Designing an antibody against a Flavobacteriaceae HMA domain-containing protein

Target sequence: MTHKYKISGMTCNGCRSTVEKALQGVEGVSNVEVNLQNEQAVIEMKQHVPVAKLQQALEETKGSYSIALPLEDEGSSQTI

Starting antibody Fv: VH: EVQLVESGGGLVKPGGSLKLSCAASGFTYDPILLSWVRQTPEKRLEWVAMIDVYKGDKYYPDSVKGRFTISRDNAKNTLYLQMSSLRSEDTAMYYCARDEGDIPFGYWGQGTLVTVSA VL: DIQMTQSPASQSASLGESVTITCLASQTIRKGLAWYQQKPGKSPQLLIYAASKLADGVPSRFSGSGSGTKFSFKISSLQAEDFVSYYCQQAFSDTLTFGGGTKLEIK

The two are predicted to dock like this:
């Protein structure tokens, strides 16, 4: 299963790589792709992983990164 | 205590090849991104290669793509730059640089000089 | 590639004055900009990252500002050791680019 998340606090490609490594280390996560420009992570999971566990992994890095579920397609599914 | 030391520079003819090394010591944690940056005789700084240590992805500008290859020996904690098809415009001081996550290029070596001349 | 246009290429100033150096990015890099100092015969040293954050040990007379495409670097109360070269660099994309540099010379 694949989910899209918002990532805050990234300013550079080193930040992106740090976030990718941290999220990939979470049990149940099979693949992570982080886009710095879009402030997003696309995460493939073997089993559901709560956003709180993903956030905990980011808190173990040296940076000040956060992860949240996007507003559910509100920007992409809204007309006007 | 922390050091990056480049070696392998020298004089080489156009079309030739050269392999640069960058030995890291004194660091207590693994790097995130490692790069080669060169400084031309005109004092312009040009990034020429980067490796993502975790995923192994390698990045190059068009000016060196296909001619330069970055690699790393994790066991020796050593970064390499294999240069081939060298041109006079590749003449520069070559630095290795280490990214610290959200702090880009906080550590630089002292450089090794590459001169490409007939 | 994201082009970085740094100005001026050179600047003269006196001790105790303030100077401002500018970098323009060809597309948004948000706050993904660093500033380096380079003394003659030495490698570059990081002064500022994330557009405005001082690296460890950097005196408070150095500052940076900006976001998006326009960035400024300021040195207040110039000291003798400050008359060297400065470079901006974006680290926002996978293809890193530097500004052309600014040589600061004492009047």
């Amino acid at each position: 299963m694949t989910h899209k998340y918002k990532i805050s606090g990234m300013t550079c490609n080193g930040c992106r790589s740090t976030v990718e490594k941290a999220l990939q280390g979470v049990e149940g996560v099979s693949n992570v792709e982080v886009n710095l420009q879009n402030e997003q992570a696309v995460i493939e999971m073997k089993q559901h992983v709560p956003v709180a566990k993903l956030q905990q992994a980011l808190e173990e890095t040296k940076g000040s990164y956060s992860i949240a579920l996007p507003l559910e397609d509100e920007g992409s599914s809204q007309t006007i | 205590e922390v050091q990056l030391v480049e070696s392998g520079g020298g004089l080489v003819k156009p079309g030739g090849s050269l392999k640069l090394s960058c030995a890291a010591s004194g660091f207590t944690y693994d790097p995130i991104l490692l790069s080669w940056v060169r400084q031309t005789p005109e004092k312009r700084l040009e990034w020429v290669a980067m490796i993502d240590v975790y995923k192994g992805d390698k990045y190059y500008p068009d000016s060196v793509k296909g001619r330069f290859t970055i690699s790393r020996d994790n066991a020796k904690n050593t970064l390499y730059l294999q240069m081939s098809s060298l041109r006079s415009e590749d003449t520069a001081m070559y630095y290795c640089a280490r990214d610290e996550g959200d702090i880009p290029f906080g550590y630089w070596g002292q450089g090794t000089l590459v001169t490409v001349s007939a | 590639d994201i082009q970085m246009t740094q100005s001026p290429a050179s600047q003269s100033a006196s001790l105790g004055e303030s100077v401002t150096i500018t970098c323009l990015a060809s597309q948004t890099i948000r706050k993904g900009l660093a500033w380096y100092q380079q003394k003659p015969g030495k490698s570059p040293q990081l002064l500022i990252y994330a557009a405005s954050k001082l690296a460890d040990g950097v005196p408070s007379r150095f500052s940076g500002s900006g976001s998006g495409t326009k960035f400024s670097f300021k040195i207040s109360s110039l000291q003798a050791e400050d008359f060297v070269s400065y470079y901006c660099q974006q680290a926002f994309s996978d293809t890193l680019t530097f500004g052309g540099g600014t040589k600061l010379e004492i009047k």

The site on this HMA domain-containing protein spans a helical stretch from Asn13 to Gln24, the Met10–Cys12 loop, Leu36, Gln37 and Tyr65 in other loops, and the strand residues Val32, Glu33 and Glu39. Antibody residues are marked heavy or light and numbered sequentially along each chain; unmarked residues are the target's. All structures and binding effects here are computed estimates, still to be confirmed by experiment. Each trial mutates the reference, meaning the best design so far.

Trial 1. Q: Light Arg30 hydrogen-bonds to the backbone of Met10 and Leu36 and forms a salt bridge with Glu39. What does histidine in its place do to the predicted strength of the complex? A: Weakens it. Histidine only grazes Gln37, and light Phe92 loses its backbone hydrogen bond to that residue. A short, mostly neutral side chain probably cannot replace arginine's reach and charge.

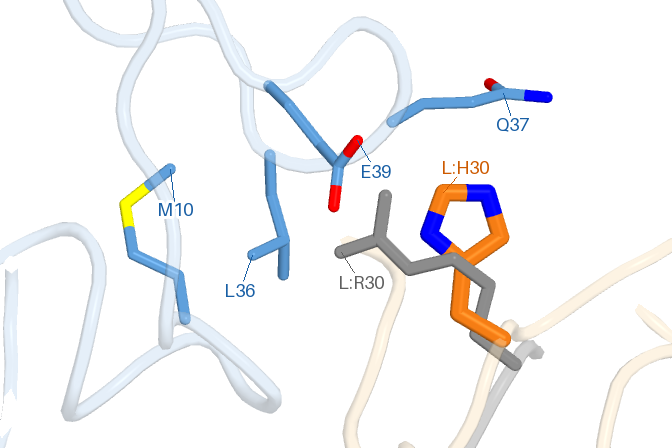
Histidine in place of light Arg30 near Met10, Leu36, Gln37 and Glu39, with the old side chain gray, the new one orange and target residues blue. Only one of the repeated predictions is pictured each time, with dashes for its possible hydrogen bonds; the description keeps to bonds found in a majority of the models.

Trial 2. Q: Heavy Ile103 has no steady target contact. With arginine in its place, is predicted binding increased, decreased or unchanged? A: Increased, and this becomes the reference. Arginine makes no steady contact either, but heavy Tyr29 and heavy Glu100 engage Lys62 and heavy Ile32 meets Lys21, while light Phe92 loses its hydrogen bond. The benefit may be indirect, through loop positioning.

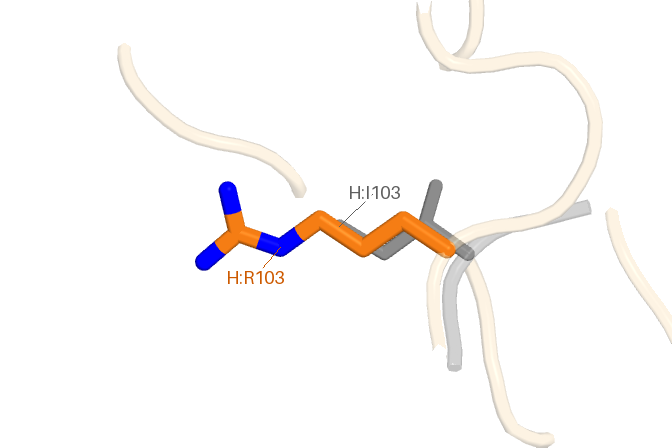
Arginine in place of heavy Ile103, with no target residue close enough to draw.

Trial 3. Q: Light Arg30 now bonds to the backbone of Leu36 and Gln37 and rests against Glu39. Which is predicted to bind more tightly, the reference or a variant with lysine there? A: Neither; they look equivalent, so arginine stays. Lysine keeps the Gln37 bond and pairs with Glu39, suggesting that either long, positive side chain suits this spot.

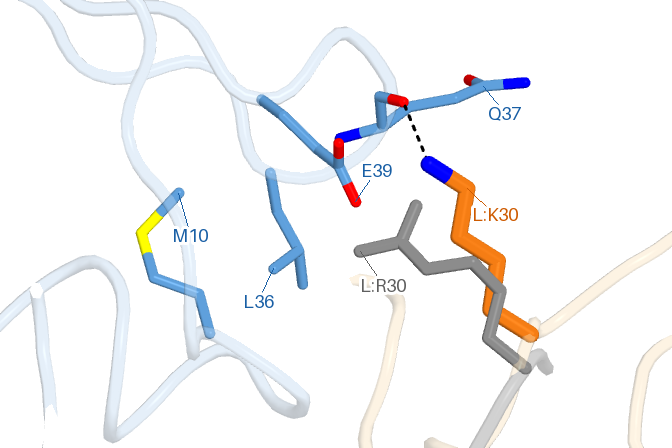
Lysine in place of light Arg30, with Met10, Leu36, Gln37 and Glu39.

Trial 4. Q: Light Leu96 brushes Asn13. Should I expect threonine in its place to leave binding intact, or change it? A: Leave it about intact, by prediction, and the reference stands. Threonine has no steady target contact, so leucine's faint touch probably contributes little.

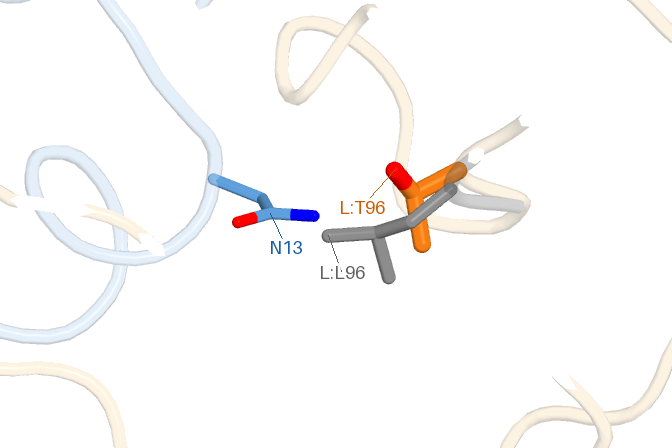
Threonine in place of light Leu96, with Asn13.

Trial 5. Q: Heavy Asp102 lightly touches Cys12, Cys15, Gly63 and Tyr65. What does histidine in its place, together with lysine in place of light Arg30 beside Glu39, do to the modelled strength of the complex? A: Weakens it. Histidine lies against Lys62 and Gly63, and heavy Ile32 loses Lys21. The lysine repeats its contacts from trial 3, where it is harmless alone, so histidine is the likelier cause.

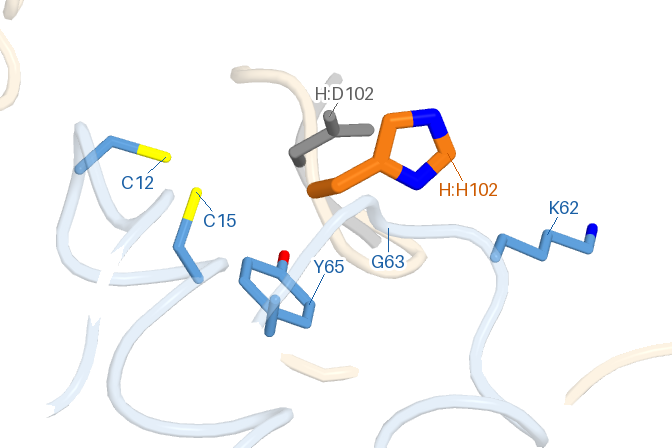
Histidine in place of heavy Asp102, with Cys12, Cys15, Lys62, Gly63 and Tyr65.

Trial 6. Q: Heavy Ile32 sits against Ser17 and Lys21. Classify the predicted effect of leucine in its place as increased, decreased or unchanged binding. A: Increased, and the mutation is carried forward. Leucine also reaches Thr18, although heavy Asp52 loses its Ser17 hydrogen bond and heavy Tyr29 its bond to Lys62. Leucine's different branching may fit the helix surface better.

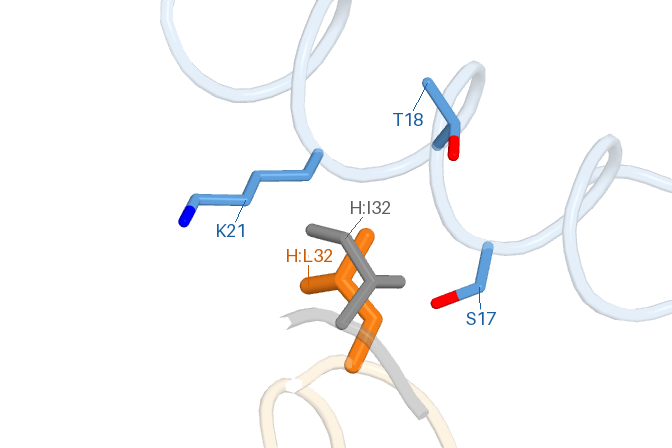
Leucine in place of heavy Ile32, with Ser17, Thr18 and Lys21.

Trial 7. Q: Light Ser93 hydrogen-bonds to Asn13 through its own backbone. Compare the reference with a variant carrying alanine there: which is expected to bind more tightly? A: Neither stands out, so serine stays. Alanine makes the same backbone bond, which suggests that the hydroxyl is dispensable.

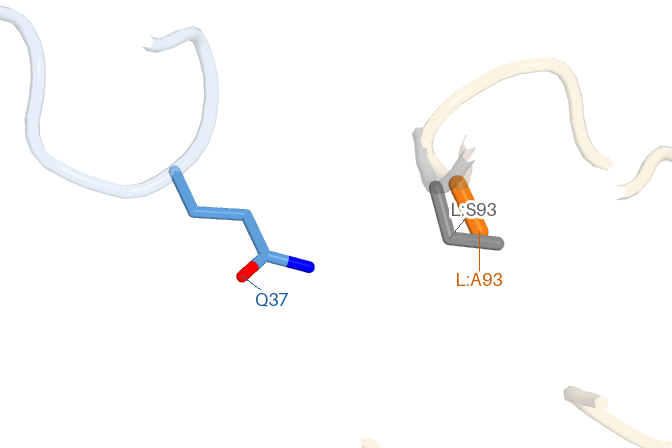
Alanine in place of light Ser93, with Gln37.

Trial 8. Q: Heavy Pro104 nestles against Cys12. Should I expect asparagine in its place to preserve binding or change it? A: Change it, for the worse, in the model. Asparagine scarcely reaches Cys12, and light Ala50 loses Thr11. Proline's rigid, nonpolar ring probably both covers the cysteine and steadies the antibody loop.

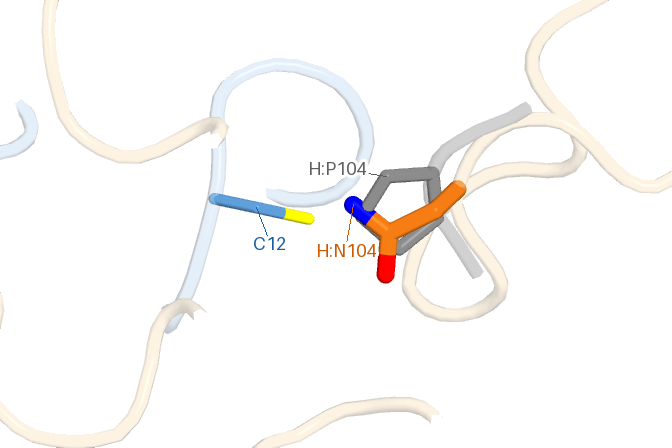
Asparagine in place of heavy Pro104, with Cys12.

Trial 9. Q: Heavy Tyr54 lies against Lys21 and Gln24, while heavy Glu100 now lacks a steady contact. What do phenylalanine in place of heavy Tyr54 and aspartate in place of heavy Glu100 do to the predicted strength of the complex? A: Strengthen it, and both enter the reference. Phenylalanine adds packing on Glu20, and aspartate makes no steady contact. A plain ring may sit better on the carbon portions of these helix side chains, but this trial cannot divide the credit.

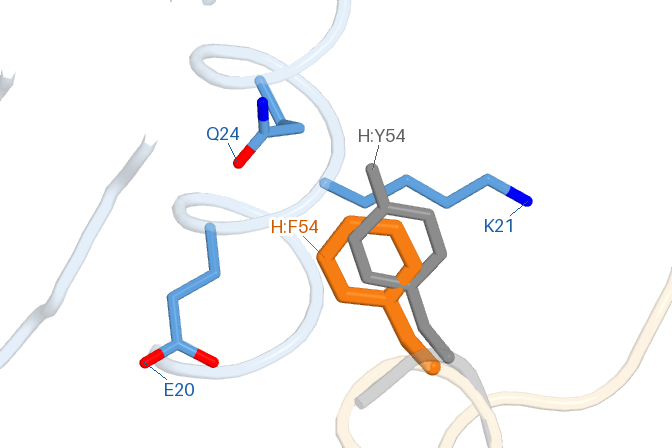
Phenylalanine in place of heavy Tyr54, with Glu20, Lys21 and Gln24.

Trial 10. Q: Heavy Asp102 skims Cys12, Cys15 and Tyr65. Is computed binding increased, decreased or unchanged with proline in its place? A: Decreased. Proline packs against Lys62 instead, as does heavy Tyr29. Like histidine, it removes the negative charge and alters the loop's contacts, either of which could explain the loss.

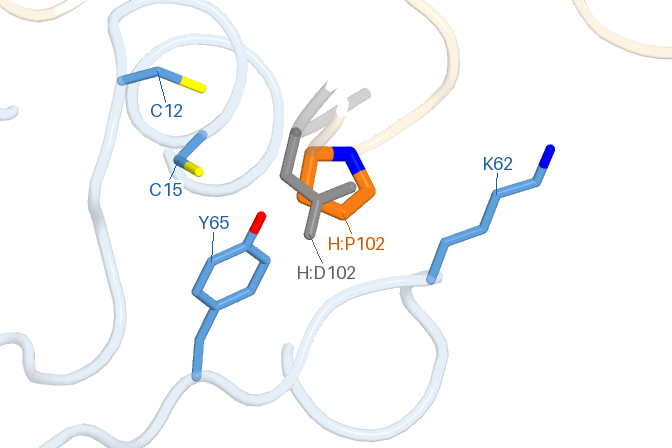
Proline in place of heavy Asp102, with Cys12, Cys15, Lys62 and Tyr65.

Trial 11. Q: Heavy Tyr59 grazes Arg16, and light Leu96 grazes Asn13. Which is predicted to bind more tightly, the reference or a variant with asparagine in place of heavy Tyr59 and valine in place of light Leu96? A: Neither; they look alike, and the reference is kept. Neither new residue holds a target contact, so both positions appear peripheral.

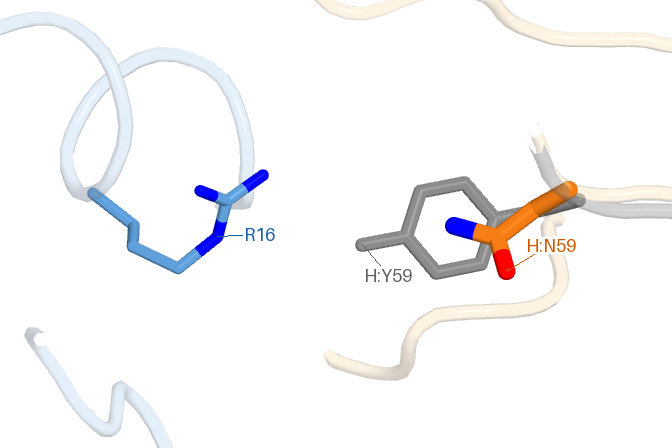
Asparagine in place of heavy Tyr59, with Arg16.

Trial 12. Q: Heavy Phe54 covers Glu20, Lys21 and Gln24, and heavy Asp102 skims Cys12, Cys15 and Tyr65. Should I expect tyrosine in place of heavy Phe54, plus proline in place of heavy Asp102, to leave binding intact? A: No, predicted binding falls sharply. Tyrosine gives up Glu20 and proline makes only faint contacts; new salt bridges from heavy Lys55 to Glu20 and light Arg30 to Glu39 do not compensate. The drop exceeds that for proline alone, which supports phenylalanine at heavy 54.

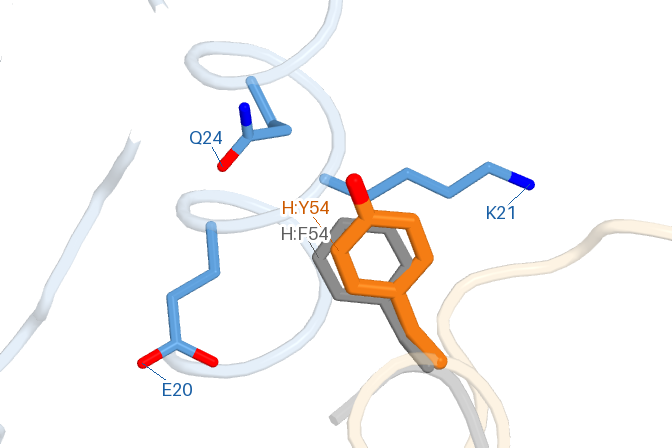
Tyrosine in place of heavy Phe54, with Glu20, Lys21 and Gln24.

Trial 13. Q: Heavy Gly101 lightly touches Cys12, Gly14, Cys15 and Thr18, and light Gly32 lightly touches Thr11. What does valine in place of each do to the modelled strength of the complex? A: Weakens it greatly. Heavy Val101 engages Lys62 and Tyr65, and light Val32 presses on Thr11, but light Arg30, light Ala91 and light Phe92 lose contacts with Gln37, Asn13 and Leu36, respectively. Added bulk at either position may unseat the light chain.

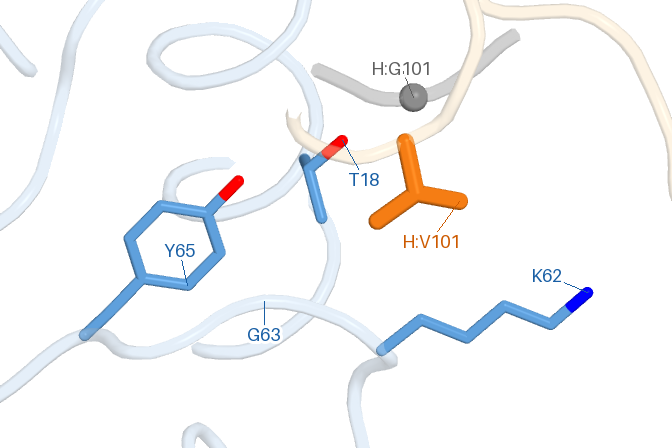
Valine in place of heavy Gly101, with Thr18, Lys62, Gly63 and Tyr65.

Trial 14. Q: Heavy Leu32 rests on Ser17, Thr18 and Lys21, and heavy Phe54 on Glu20, Lys21 and Gln24. Classify the predicted effect on binding of isoleucine in place of heavy Leu32 with leucine in place of heavy Phe54. A: Decreased. Isoleucine touches the same residues, so reaching Thr18 cannot by itself explain trial 6. The new leucine misses Gln24 and may be too small, though either mutation could be responsible.

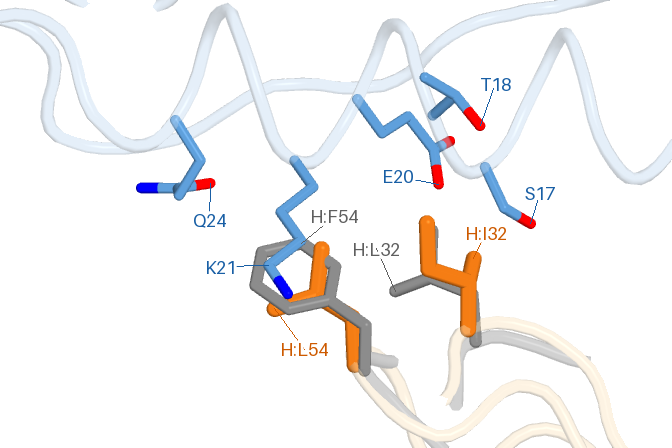
Isoleucine in place of heavy Leu32 and leucine in place of heavy Phe54, with Ser17, Thr18, Glu20, Lys21 and Gln24.

Trial 15. Q: Heavy Asp99 only just reaches Gly14. Which is expected to bind more tightly, the reference or a variant with proline there? A: The reference, by a wide predicted margin. Proline has no steady contact, but losing so faint a touch hardly explains the result. Its constrained backbone may distort the third heavy-chain binding loop.

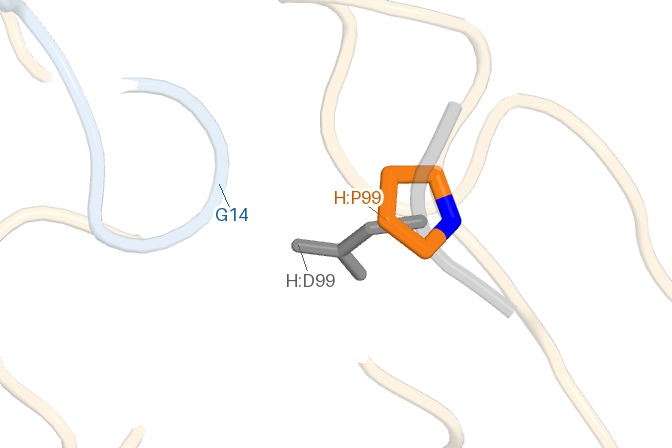
Proline in place of heavy Asp99, with Gly14.

Trial 16. Q: Light Phe92 packs against Leu36 and Gln37, with a backbone bond to Gln37, and heavy Phe54 spans Glu20, Lys21 and Gln24. Should I expect tryptophan in place of light Phe92, with tyrosine in place of heavy Phe54, to change binding? A: Yes, the prediction worsens. Tryptophan adds Thr11 but loses the hydrogen bond, and light Arg30 loses its bond to Leu36. The larger ring may crowd this corner, but tyrosine again gives up Glu20 and could account for the decline.

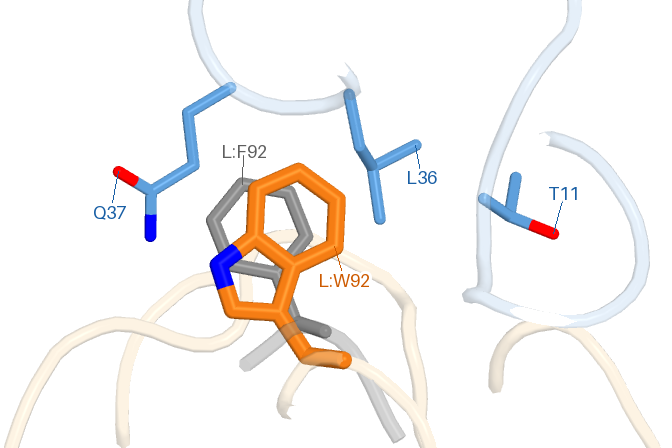
Tryptophan in place of light Phe92, with Thr11, Leu36 and Gln37.

Trial 17. Q: Heavy Lys55 lies along Glu20, bonds to the Val32 backbone and forms a salt bridge with Glu33. What does arginine in its place do to the computed strength of the complex? A: Nothing notable, so lysine stays. Arginine pairs with Glu20 and bonds to the Val34 backbone, but also approaches the positive Arg16. The gains and losses probably cancel.

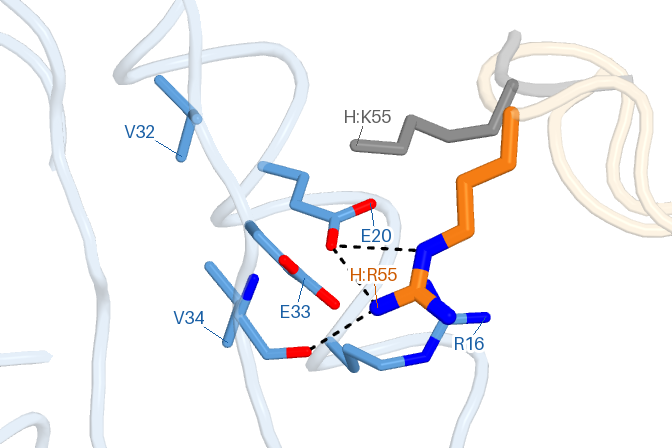
Arginine in place of heavy Lys55, with Arg16, Glu20, Val32, Glu33 and Val34.

Trial 18. Q: Heavy Asp52 forms a salt bridge with Arg16 while sitting near the like-charged Glu20, and heavy Tyr59 grazes Arg16. Is predicted binding increased, decreased or unchanged with serine in place of heavy Asp52 and phenylalanine in place of heavy Tyr59? A: Greatly decreased. Neither new residue keeps a steady contact. Since heavy 59 tolerates asparagine in trial 11, the lost salt bridge is the likelier cause, although serine is not tested alone.

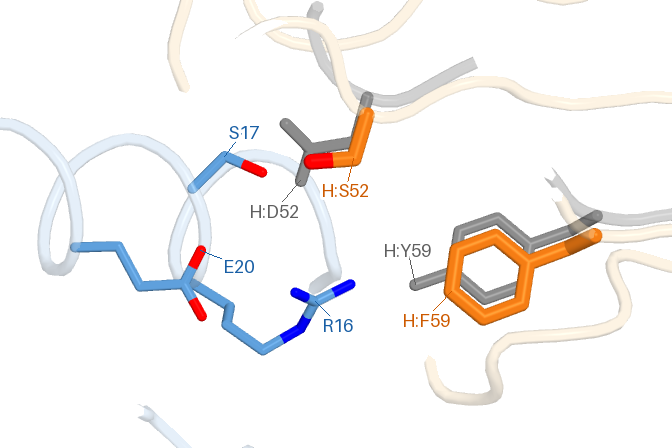
Serine in place of heavy Asp52 and phenylalanine in place of heavy Tyr59, with Arg16, Ser17 and Glu20.

The best design overall comes from trial 9. It carries heavy Leu32, heavy Phe54, heavy Asp100 and heavy Arg103, with the light chain unchanged. It is predicted to bind far better than the start, and its interface is modelled with confidence.

Final design: VH: EVQLVESGGGLVKPGGSLKLSCAASGFTYDPLLLSWVRQTPEKRLEWVAMIDVFKGDKYYPDSVKGRFTISRDNAKNTLYLQMSSLRSEDTAMYYCARDDGDRPFGYWGQGTLVTVSA VL: DIQMTQSPASQSASLGESVTITCLASQTIRKGLAWYQQKPGKSPQLLIYAASKLADGVPSRFSGSGSGTKFSFKISSLQAEDFVSYYCQQAFSDTLTFGGGTKLEIK

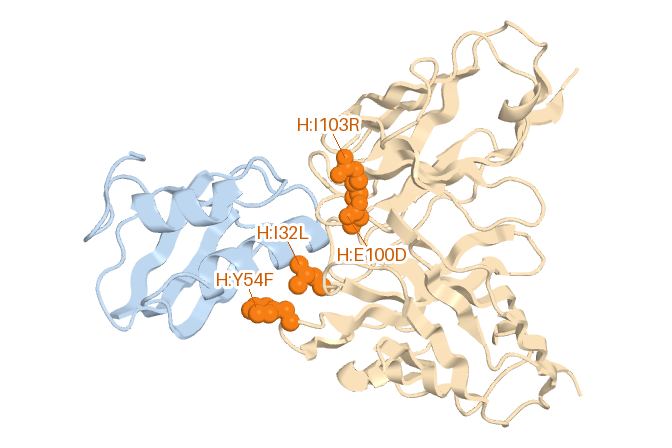
The final complex, with the target pale blue, the antibody pale orange and side chains that differ from the start as orange spheres.

Along the target helix, the predictions favor nonpolar packing: leucine at heavy 32 over Ser17, Thr18 and Lys21, and phenylalanine at heavy 54 over Glu20, Lys21 and Gln24. They favor aspartate at heavy 52 opposite Arg16, and lysine or arginine at both heavy 55 and light 30, near the target's glutamates. Heavy Pro104 covers Cys12, light Phe92 meets Leu36 and Gln37, and the backbones of light 91 and light 93 hold Asn13. Arginine is preferred to isoleucine at heavy 103 despite making no steady contact.

Heavy 59, light 93 and light 96 appear tolerant of the mutations tried. The predictions argue against histidine at light 30, asparagine at heavy 104, proline at heavy 99, histidine or proline at heavy 102, and replacing heavy Gly101 and light Gly32 together with valine. Extra contacts alone do not ensure better predicted binding, and residues that hardly touch the target can still matter greatly.